Which mutations improve a nanobody against a strand-rich face of an AAA family ATPase?

The surface in question belongs to an AAA family ATPase from Gammaproteobacteria, and the chain used here may be just one domain of it. The binder, a nanobody, covers a face built mostly from beta strands, greasy and aromatic in the middle, with charged and polar residues around it. Structures and binding effects here are all model predictions, not experimental findings. Residues are numbered sequentially along each chain.

Target: MKTAFLTVLFNDVWYMMDSEMACKRRYTDLTMIIRPDFRELPLYDFILEFKYLKLTEVKLSGAEVKKLSLKKLKALEPVKEKLAEAKQQLLDYQTCLEEECHEVLKLQLISVVAVGFDRVVWQKVLKQ
Starting nanobody: QVQLQESGGGLEQAGDSLRLSCAASGLTDGLQVDGWFRQAPGKEREFVAYIFWDDGNTYYTNSVKGRFTISRDNAKNTVYLQMNSLKPEDTAVYYCARYVIYFSPRGVRPELYWGQGTQVTVSS

Folding the sequences together gives this model.
Amino acid sequence: MKTAFLTVLFNDVWYMMDSEMACKRRYTDLTMIIRPDFRELPLYDFILEFKYLKLTEVKLSGAEVKKLSLKKLKALEPVKEKLAEAKQQLLDYQTCLEEECHEVLKLQLISVVAVGFDRVVWQKVLKQ
Amino acid sequence: QVQLQESGGGLEQAGDSLRLSCAASGLTDGLQVDGWFRQAPGKEREFVAYIFWDDGNTYYTNSVKGRFTISRDNAKNTVYLQMNSLKPEDTAVYYCARYVIYFSPRGVRPELYWGQGTQVTVSS
Repeated sequence: MKTAFLTVLFNDVWYMMDSEMACKRRYTDLTMIIRPDFRELPLYDFILEFKYLKLTEVKLSGAEVKKLSLKKLKALEPVKEKLAEAKQQLLDYQTCLEEECHEVLKLQLISVVAVGFDRVVWQKVLKQ
Repeated sequence: QVQLQESGGGLEQAGDSLRLSCAASGLTDGLQVDGWFRQAPGKEREFVAYIFWDDGNTYYTNSVKGRFTISRDNAKNTVYLQMNSLKPEDTAVYYCARYVIYFSPRGVRPELYWGQGTQVTVSS
């Protein structure tokens, strides 16, 4: 399911996008790396991890999920659990990159949780 | 669909101040970076400043640091560029830009939006 929900867009103006980039045995779902021609811009590189919840796992209909505010969606326990799971995977991947790369990267880590095909929540993960 | 409209350009004397505005129409539900670029006659469009919408972090090109300030008003969906201590070399068409990363269950869709530009002319 994970790879079926990822869309990789190449040829963006500022970013190169790569899916399932590995660091040792750790993987992230999507990496957005600023293109070399634009590296002088003080932009972030992005690392994203995607999680999926079935509507049955949140015990809501698609219509109900569409009506909830983003704040209420993030407050649902299954959503919080998936956000925390994604956060840990992103922090582990960040640690791997920092050990493998002597260069200090300007990174933004993004957790993304899809709830059915009806809603998505996303959250920045603070760098440690 | 996001549409951007700049305003506030004009003719100024060196040392004066000017404030540009970029009003956005349309809602965005994504990670958003707003910025200003400028293009002088015969030159390529160059980065001036940008601001991350969610945390407010700002970045500037070296030639404008300490003189220009980018800011935002979330309620008005508007980004500003306060330009102080203007120099003749600041003369250019100033473009507002919005880069949005849209998230979906299927992945991401980055989009870059540009305004039409507003002329700033600084005489000595």

In the starting model, the binder's Phe103, in the CDR3 loop, sat among the target's Leu48, Ile110, Val112 and Trp122, with Ile101 beside Met32 and Phe46. Tyr50 and Tyr59 from CDR2 covered Pro42, and Asp54 and Asp55 paired with the positive Lys124. Each trial below was made on the incumbent, the best design up to that point.

Trial 1. When we introduced Ser104 to Ile, Arg109 to Thr and Pro110 to Ile, all in CDR3, what we saw was steady predicted binding, so the incumbent stayed. Ile110 kept Pro110's contacts with the target's Asp12 and Met17 and added Met32. Residue 104 only grazed the target, and 109 had no steady contact either way. Probably one greasy side chain simply stood in for another at 110.

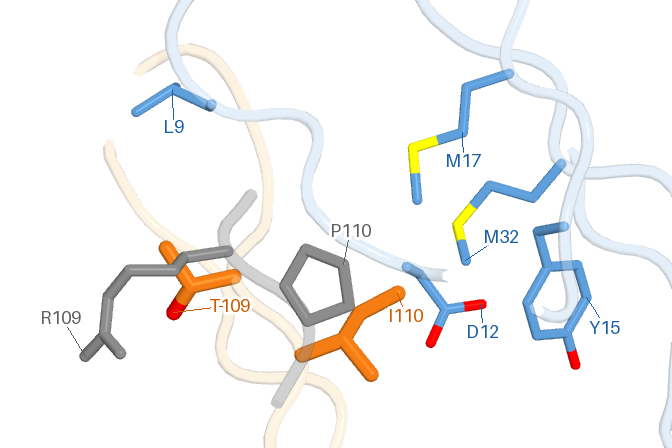
Close-up of Pro110 to Ile and Arg109 to Thr, old side chains gray, new ones orange, and the target's Leu9, Asp12, Tyr15, Met17 and Met32 blue. These views use one predicted model apiece and draw its polar contacts as dashes; the text follows the consensus of the predictions, so the two can differ.

Trial 2. Let's talk about Asp55 to Gly, Tyr59 to His and Gly107 to Leu. Together they were predicted to hurt binding badly, and were dropped. Asp55 had paired with the target's Lys124, while Tyr59 lay on Pro42 and Lys106 and hydrogen-bonded to Tyr44 and Lys106. The model gave no trustworthy placement for the variant, but glycine has no charge to offer Lys124, which may be part of the cost.

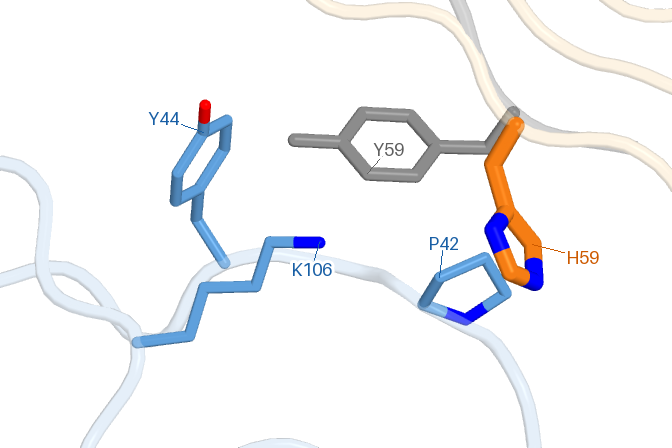
Close-up of Tyr59 to His, laid onto the earlier design's pose, with the target's Pro42, Tyr44 and Lys106.

Trial 3. Adding Phe52 to Ile, Gly107 to Tyr and Pro110 to Leu was expected to make binding weaker, so the incumbent stood. Phe52, in CDR2, had rested on the target's Tyr44, and Pro110 on Asp12 and Met17. No reliable pose came back. One plausible factor is that isoleucine cannot offer Tyr44 an aromatic partner.

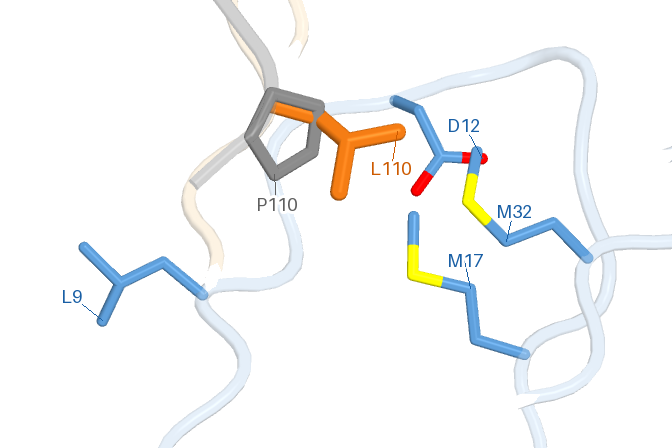
Close-up of Pro110 to Leu, with the target's Leu9, Asp12, Met17 and Met32.

Trial 4. When we introduced Phe52 to Leu, Asn57 to Ser and Tyr99 to Met, what we saw was far looser predicted binding, and none was kept. Tyr99, in CDR3, had hydrogen-bonded to the target's Asp12 and touched Trp14 and Tyr15; Asn57 had hydrogen-bonded to Tyr44. The new contacts were too uncertain to read. Methionine lacks both the ring and the hydroxyl of tyrosine, a likely loss among these neighbors.

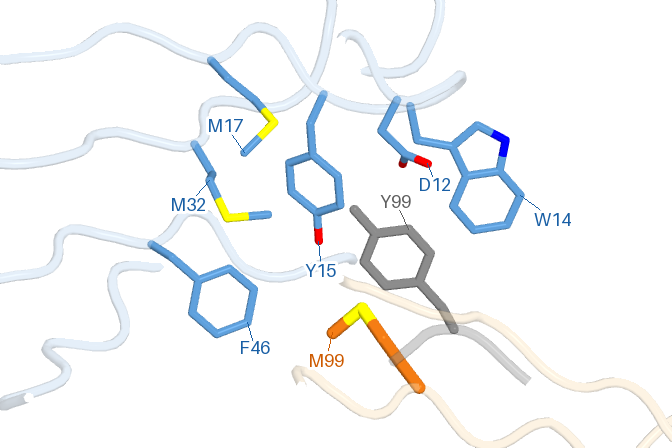
Close-up of Tyr99 to Met, with the target's Asp12, Trp14, Tyr15, Met17, Met32 and Phe46.

Trial 5. Let's talk about Phe52 to His, Phe103 to Asn and Pro110 to Asn. The set was predicted to hurt binding severely, and the incumbent held. Phe103 had filled the greasy patch of Leu48, Ile110, Val112 and Trp122 on the target. The variant's pose was not dependable, but a polar asparagine in that patch is a reasonable suspect.

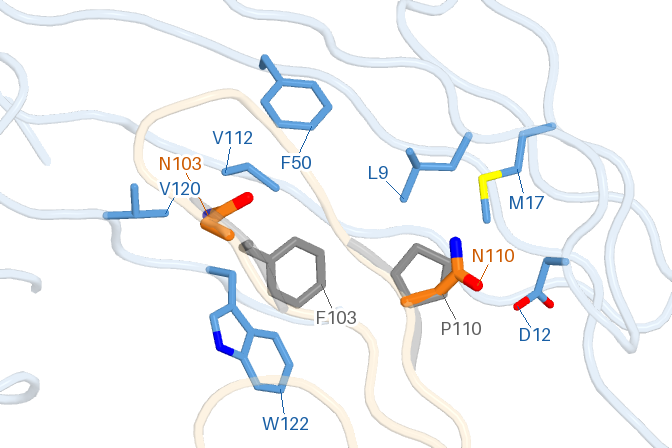
Close-up of Phe103 to Asn and Pro110 to Asn, laid onto the earlier design's pose, with the target's Leu9, Asp12, Met17, Phe50, Val112, Val120 and Trp122.

Trial 6. Adding Phe52 to Ile and Tyr99 to Ile was expected to make binding much weaker, and both were discarded. These positions had faced the target's Tyr44 (from 52) and Asp12, Trp14 and Tyr15 (from 99). Again the model was unsure of the pose. Swapping two aromatic rings for aliphatic chains beside aromatic target residues probably cost something, though the pair can't be split.

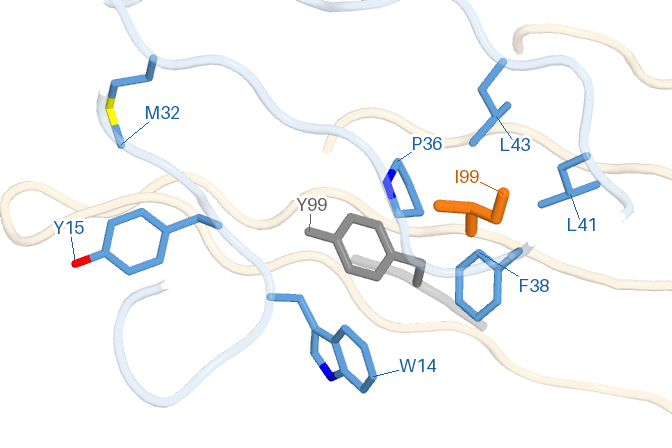
Close-up of Tyr99 to Ile, with the target's Trp14, Tyr15, Met32, Pro36, Phe38, Leu41 and Leu43.

Trial 7. When we introduced Leu31 to Tyr in CDR1, Phe52 to Glu in CDR2 and Leu112 to Ile in CDR3, what we saw was tighter predicted binding, and all three were carried forward. Tyr31 kept the target's Phe46 and Trp122, swapping Ile110 for Lys124. Glu52 gave up Tyr44 for a salt bridge with Lys124, while Asp54 lost its own. Ile112 settled on Trp14. The negative charge of Glu52 plausibly suited Lys124, but the credit is shared.

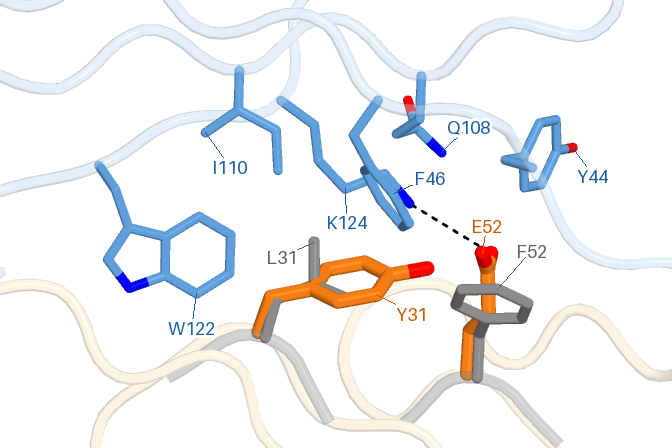
Close-up of Leu31 to Tyr and Phe52 to Glu, with the target's Tyr44, Phe46, Gln108, Ile110, Trp122 and Lys124.

Trial 8. Let's talk about Val33 to Ile, Asn57 to Glu and Tyr59 to Trp. They were predicted to help binding, and joined the incumbent. Trp59 stayed on the target's Pro42 but lost Tyr59's hydrogen bond to Tyr44, while Glu57 gained one to that same residue. Residue 33 had no steady contact before or after. The two changes at Tyr44 may roughly offset, so the contacts don't fully explain the gain.

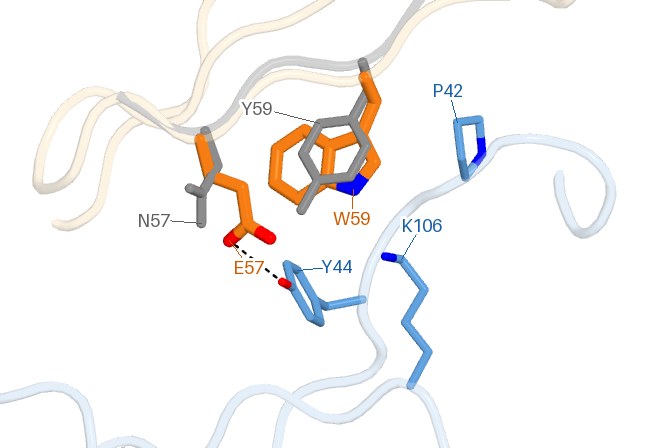
Close-up of Tyr59 to Trp and Asn57 to Glu, with the target's Pro42, Tyr44 and Lys106.

Trial 9. Adding Gly30 to His, Glu52 to Asp and Phe103 to Tyr was expected to make binding far weaker, so the incumbent remained. Glu52 had been paired with the target's Lys124, and Phe103 was buried among Leu48, Ile110, Val112, Val120 and Trp122. The variant's contacts couldn't be trusted. Tyrosine's extra hydroxyl may be unwelcome in such a greasy spot.

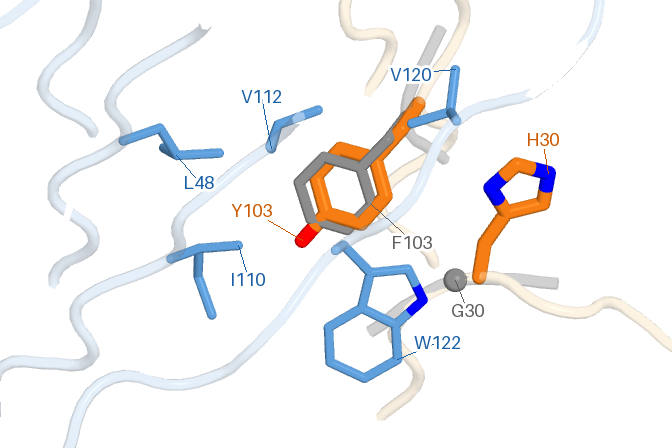
Close-up of Phe103 to Tyr and Gly30 to His, with the target's Leu48, Ile110, Val112, Val120 and Trp122.

Trial 10. When we introduced Tyr31 to Ser, Trp59 to Phe and Ser104 to Trp, what we saw was far looser predicted binding, and the set was rejected. Tyr31 had touched the target's Phe46, Gln108, Ile110, Trp122 and Lys124, with a hydrogen bond to Gln108. No clear pose emerged, but serine is too small to cover that much surface, a probable contributor.

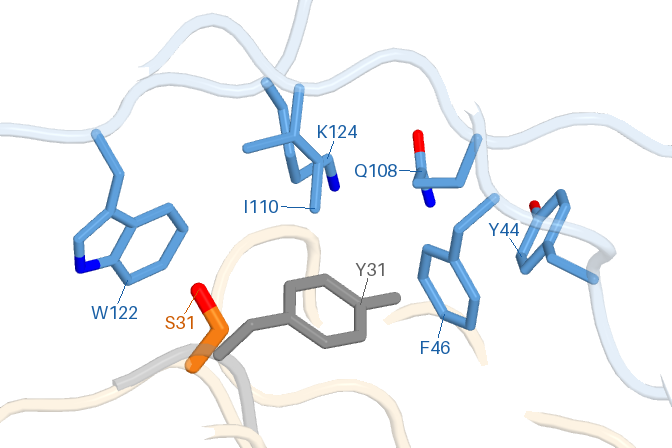
Close-up of Tyr31 to Ser, laid onto the earlier design's pose, with the target's Tyr44, Phe46, Gln108, Ile110, Trp122 and Lys124.

Trial 11. Let's talk about Asp55 to Trp, Ile101 to Asp and Val108 to Leu. The set was predicted to hurt binding greatly, and the incumbent was unchanged. Asp55 had paired with the target's Lys124, Ile101 had sat on Met32 and Phe46, and Val108 on Leu30. The model couldn't place the replacements firmly. A charged aspartate facing Met32 and Phe46 looks like a poor match.

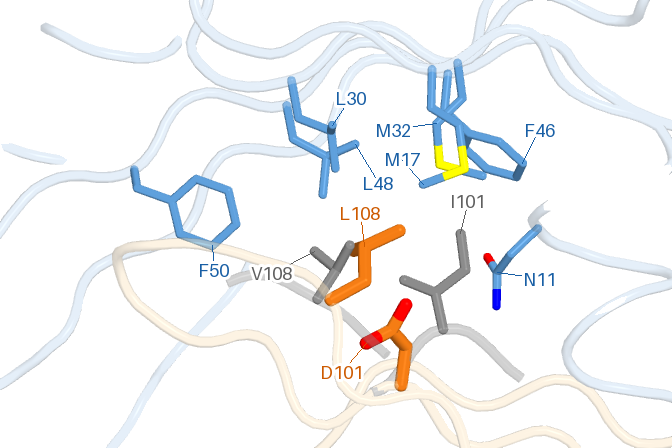
Close-up of Val108 to Leu and Ile101 to Asp, with the target's Asn11, Met17, Leu30, Met32, Phe46, Leu48 and Phe50.

Trial 12. Adding Gln32 to Ile and Tyr99 to Phe was expected to make binding tighter, and both were kept. Phe99 gave up the hydrogen bond to the target's Asp12 and the contact with Trp14, held on to Tyr15 and picked up Phe46. Residue 32 had no steady contact in either design. Phenylalanine keeps the ring without a hydroxyl, which may suit Phe46.

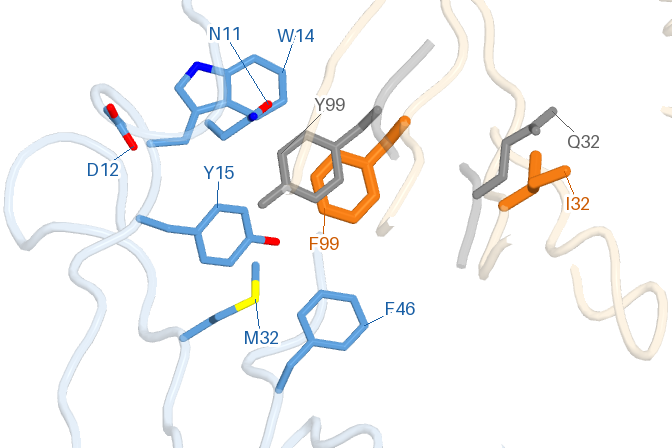
Close-up of Tyr99 to Phe and Gln32 to Ile, with the target's Asn11, Asp12, Trp14, Tyr15, Met32 and Phe46.

Trial 13. When we introduced Gly30 to Ser, Trp59 to Tyr and Val108 to Ala, what we saw was steady predicted binding, so the incumbent stayed. Tyr59 kept the target's Pro42 and regained a hydrogen bond to Tyr44; Ala108 made only light contacts. Asp29 gained a salt bridge with Arg119, but Glu52 lost its hydrogen bond to Gln108. These gains and losses may have balanced.

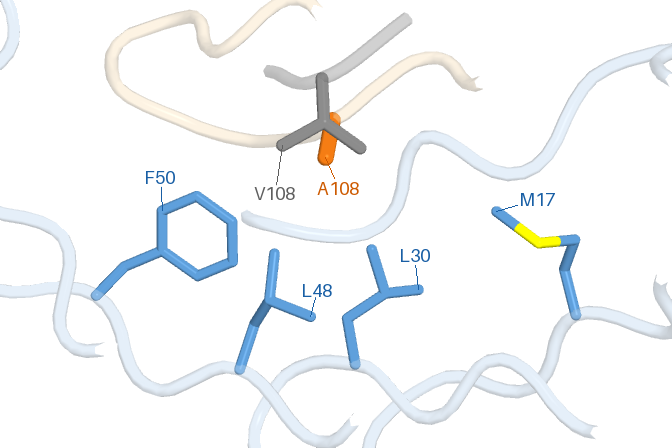
Close-up of Val108 to Ala, with the target's Met17, Leu30, Leu48 and Phe50.

Trial 14. Let's talk about Tyr31 to Met, Tyr50 to Leu and Ser104 to Ile. They were predicted to hurt binding, and were dropped. The pose shifted. Met31 lost the hydrogen bond to the target's Gln108, and Leu50 lost those to Lys106 and the backbone of Pro42. Neither new side chain can hydrogen-bond as tyrosine does, a likely part of the loss.

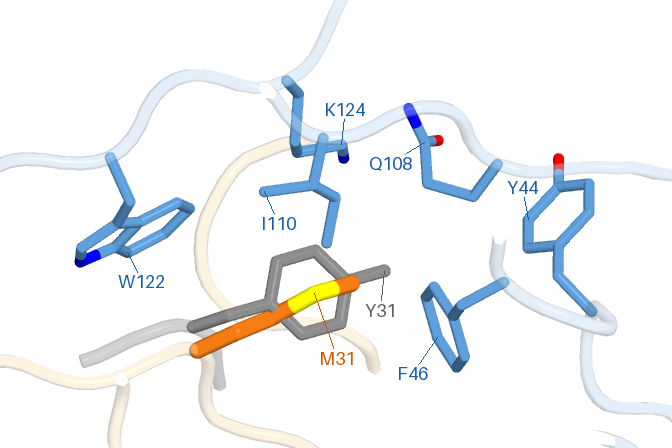
Close-up of Tyr31 to Met, with the target's Tyr44, Phe46, Gln108, Ile110, Trp122 and Lys124.

Trial 15. Adding Gly30 to Ser, Trp53 to Ala and Val108 to Ala was expected to make binding tighter, and all three entered the incumbent. Asp29 gained a salt bridge with the target's Arg119, and Glu52 a hydrogen bond to Tyr44. Residue 53 had no steady contact before or after. Trial 13 shared the changes at 30 and 108 without this gain, so those two alone probably don't account for it.

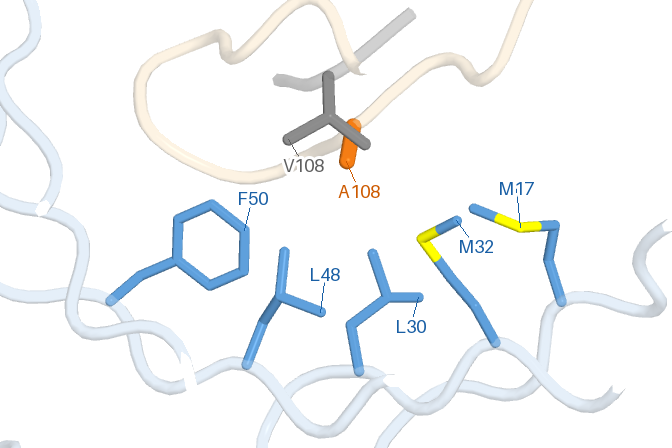
Close-up of Val108 to Ala, with the target's Met17, Leu30, Met32, Leu48 and Phe50.

Trial 16. When we introduced Asp29 to Trp, Ile33 to Tyr and Ser104 to Ile, what we saw was far looser predicted binding, and the incumbent held. Asp29 had paired with the target's Arg119, and Ile33 had rested on Tyr44. The variant's pose was unreliable, but tryptophan has no negative charge for Arg119, which may have mattered.

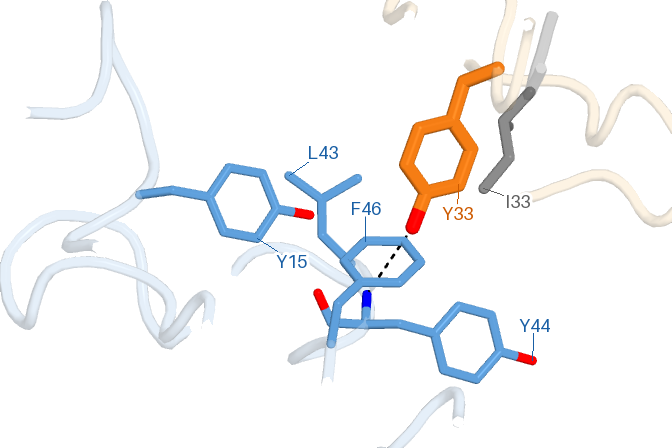
Close-up of Ile33 to Tyr, with the target's Tyr15, Leu43, Tyr44 and Phe46.

Trial 17. Let's talk about Asp29 to Gly, Gly107 to His and Ala108 to Ile. The set was predicted to hurt binding badly, and went no further. Gly29 kept the backbone hydrogen bond to the target's Trp122 but lost the salt bridge with Arg119. Ile108 actually gained firmer contact with Leu30, Leu48 and Phe50. The lost charge pair is a plausible cost, and extra greasy contact evidently didn't make up for it.

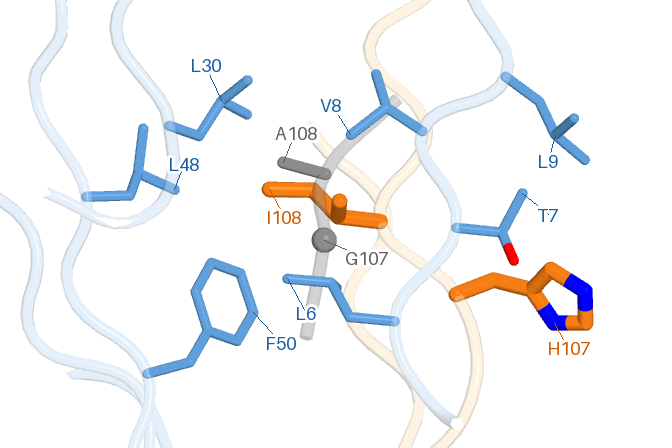
Close-up of Ala108 to Ile and Gly107 to His, with the target's Leu6, Thr7, Val8, Leu9, Leu30, Leu48 and Phe50.

Trial 18. Adding Asp54 to Arg and Pro110 to Arg was expected to make binding far weaker, so neither was kept. The pose shifted. Arg110 did form a salt bridge with the target's Asp12, but Arg54 came close to the like-charged Lys74, and Glu52 lost its contacts with Tyr44 and Gln108. Adding positive charge near Lys74 was probably unfavorable.

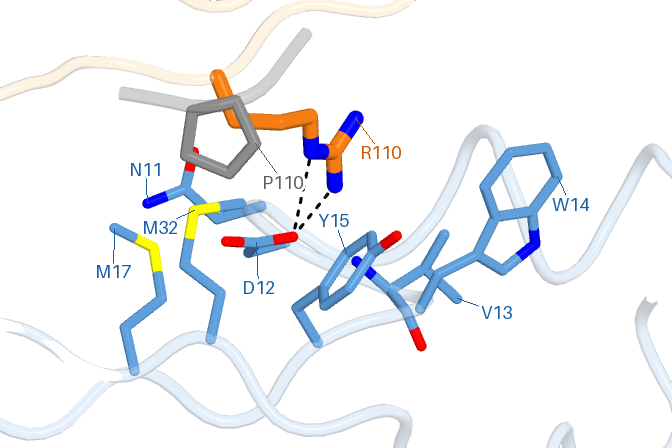
Close-up of Pro110 to Arg, with the target's Asn11, Asp12, Val13, Trp14, Tyr15, Met17 and Met32.

The best design overall was the one from trial 15, predicted to bind far better than the start, with a confidently modelled interface.

Final nanobody: QVQLQESGGGLEQAGDSLRLSCAASGLTDSYIIDGWFRQAPGKEREFVAYIEADDGETWYTNSVKGRFTISRDNAKNTVYLQMNSLKPEDTAVYYCARFVIYFSPRGARPEIYWGQGTQVTVSS

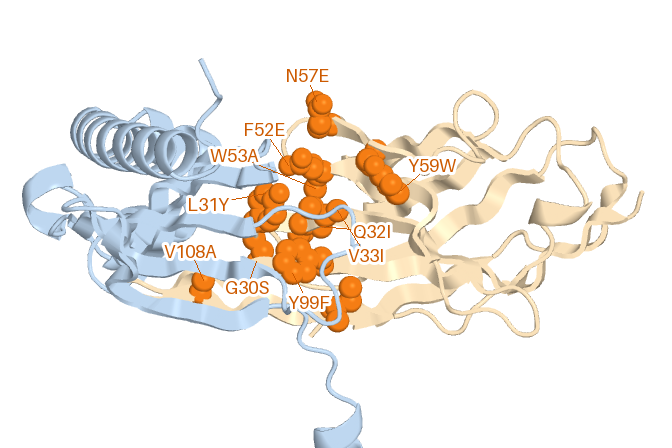
The whole final complex, target pale blue and binder pale orange, with the side chains that differ from the start as orange spheres.

So what does this target want from a binder? The predictions favor a greasy CDR3 core: Phe103 against Leu48, Ile110, Val112 and Trp122, and Ile101 against Met32 and Phe46. Polar or charged replacements there appeared only in losing sets. Position 99 favors an aromatic, with Phe in a winning set and Met and Ile in losing ones. Position 31 favors Tyr over Ser or Met, and 59 favors a broad aromatic on Pro42, with Trp and Tyr both tolerated. Tyr50 looks worth keeping for its hydrogen bonds.

Around that core, the predictions favor negative charge: Glu52 and Asp55 toward Lys124, and Asp29 toward Arg119. Avoid positive charge at 54, near Lys74. At 110, keep Pro or perhaps Ile; Leu, Asn and Arg all came with losses. Small Ala at 108 is acceptable, and bulk at 107 never appeared in a winning set. Most mutations were tested in groups, so treat these single-position lessons as leanings, not proof.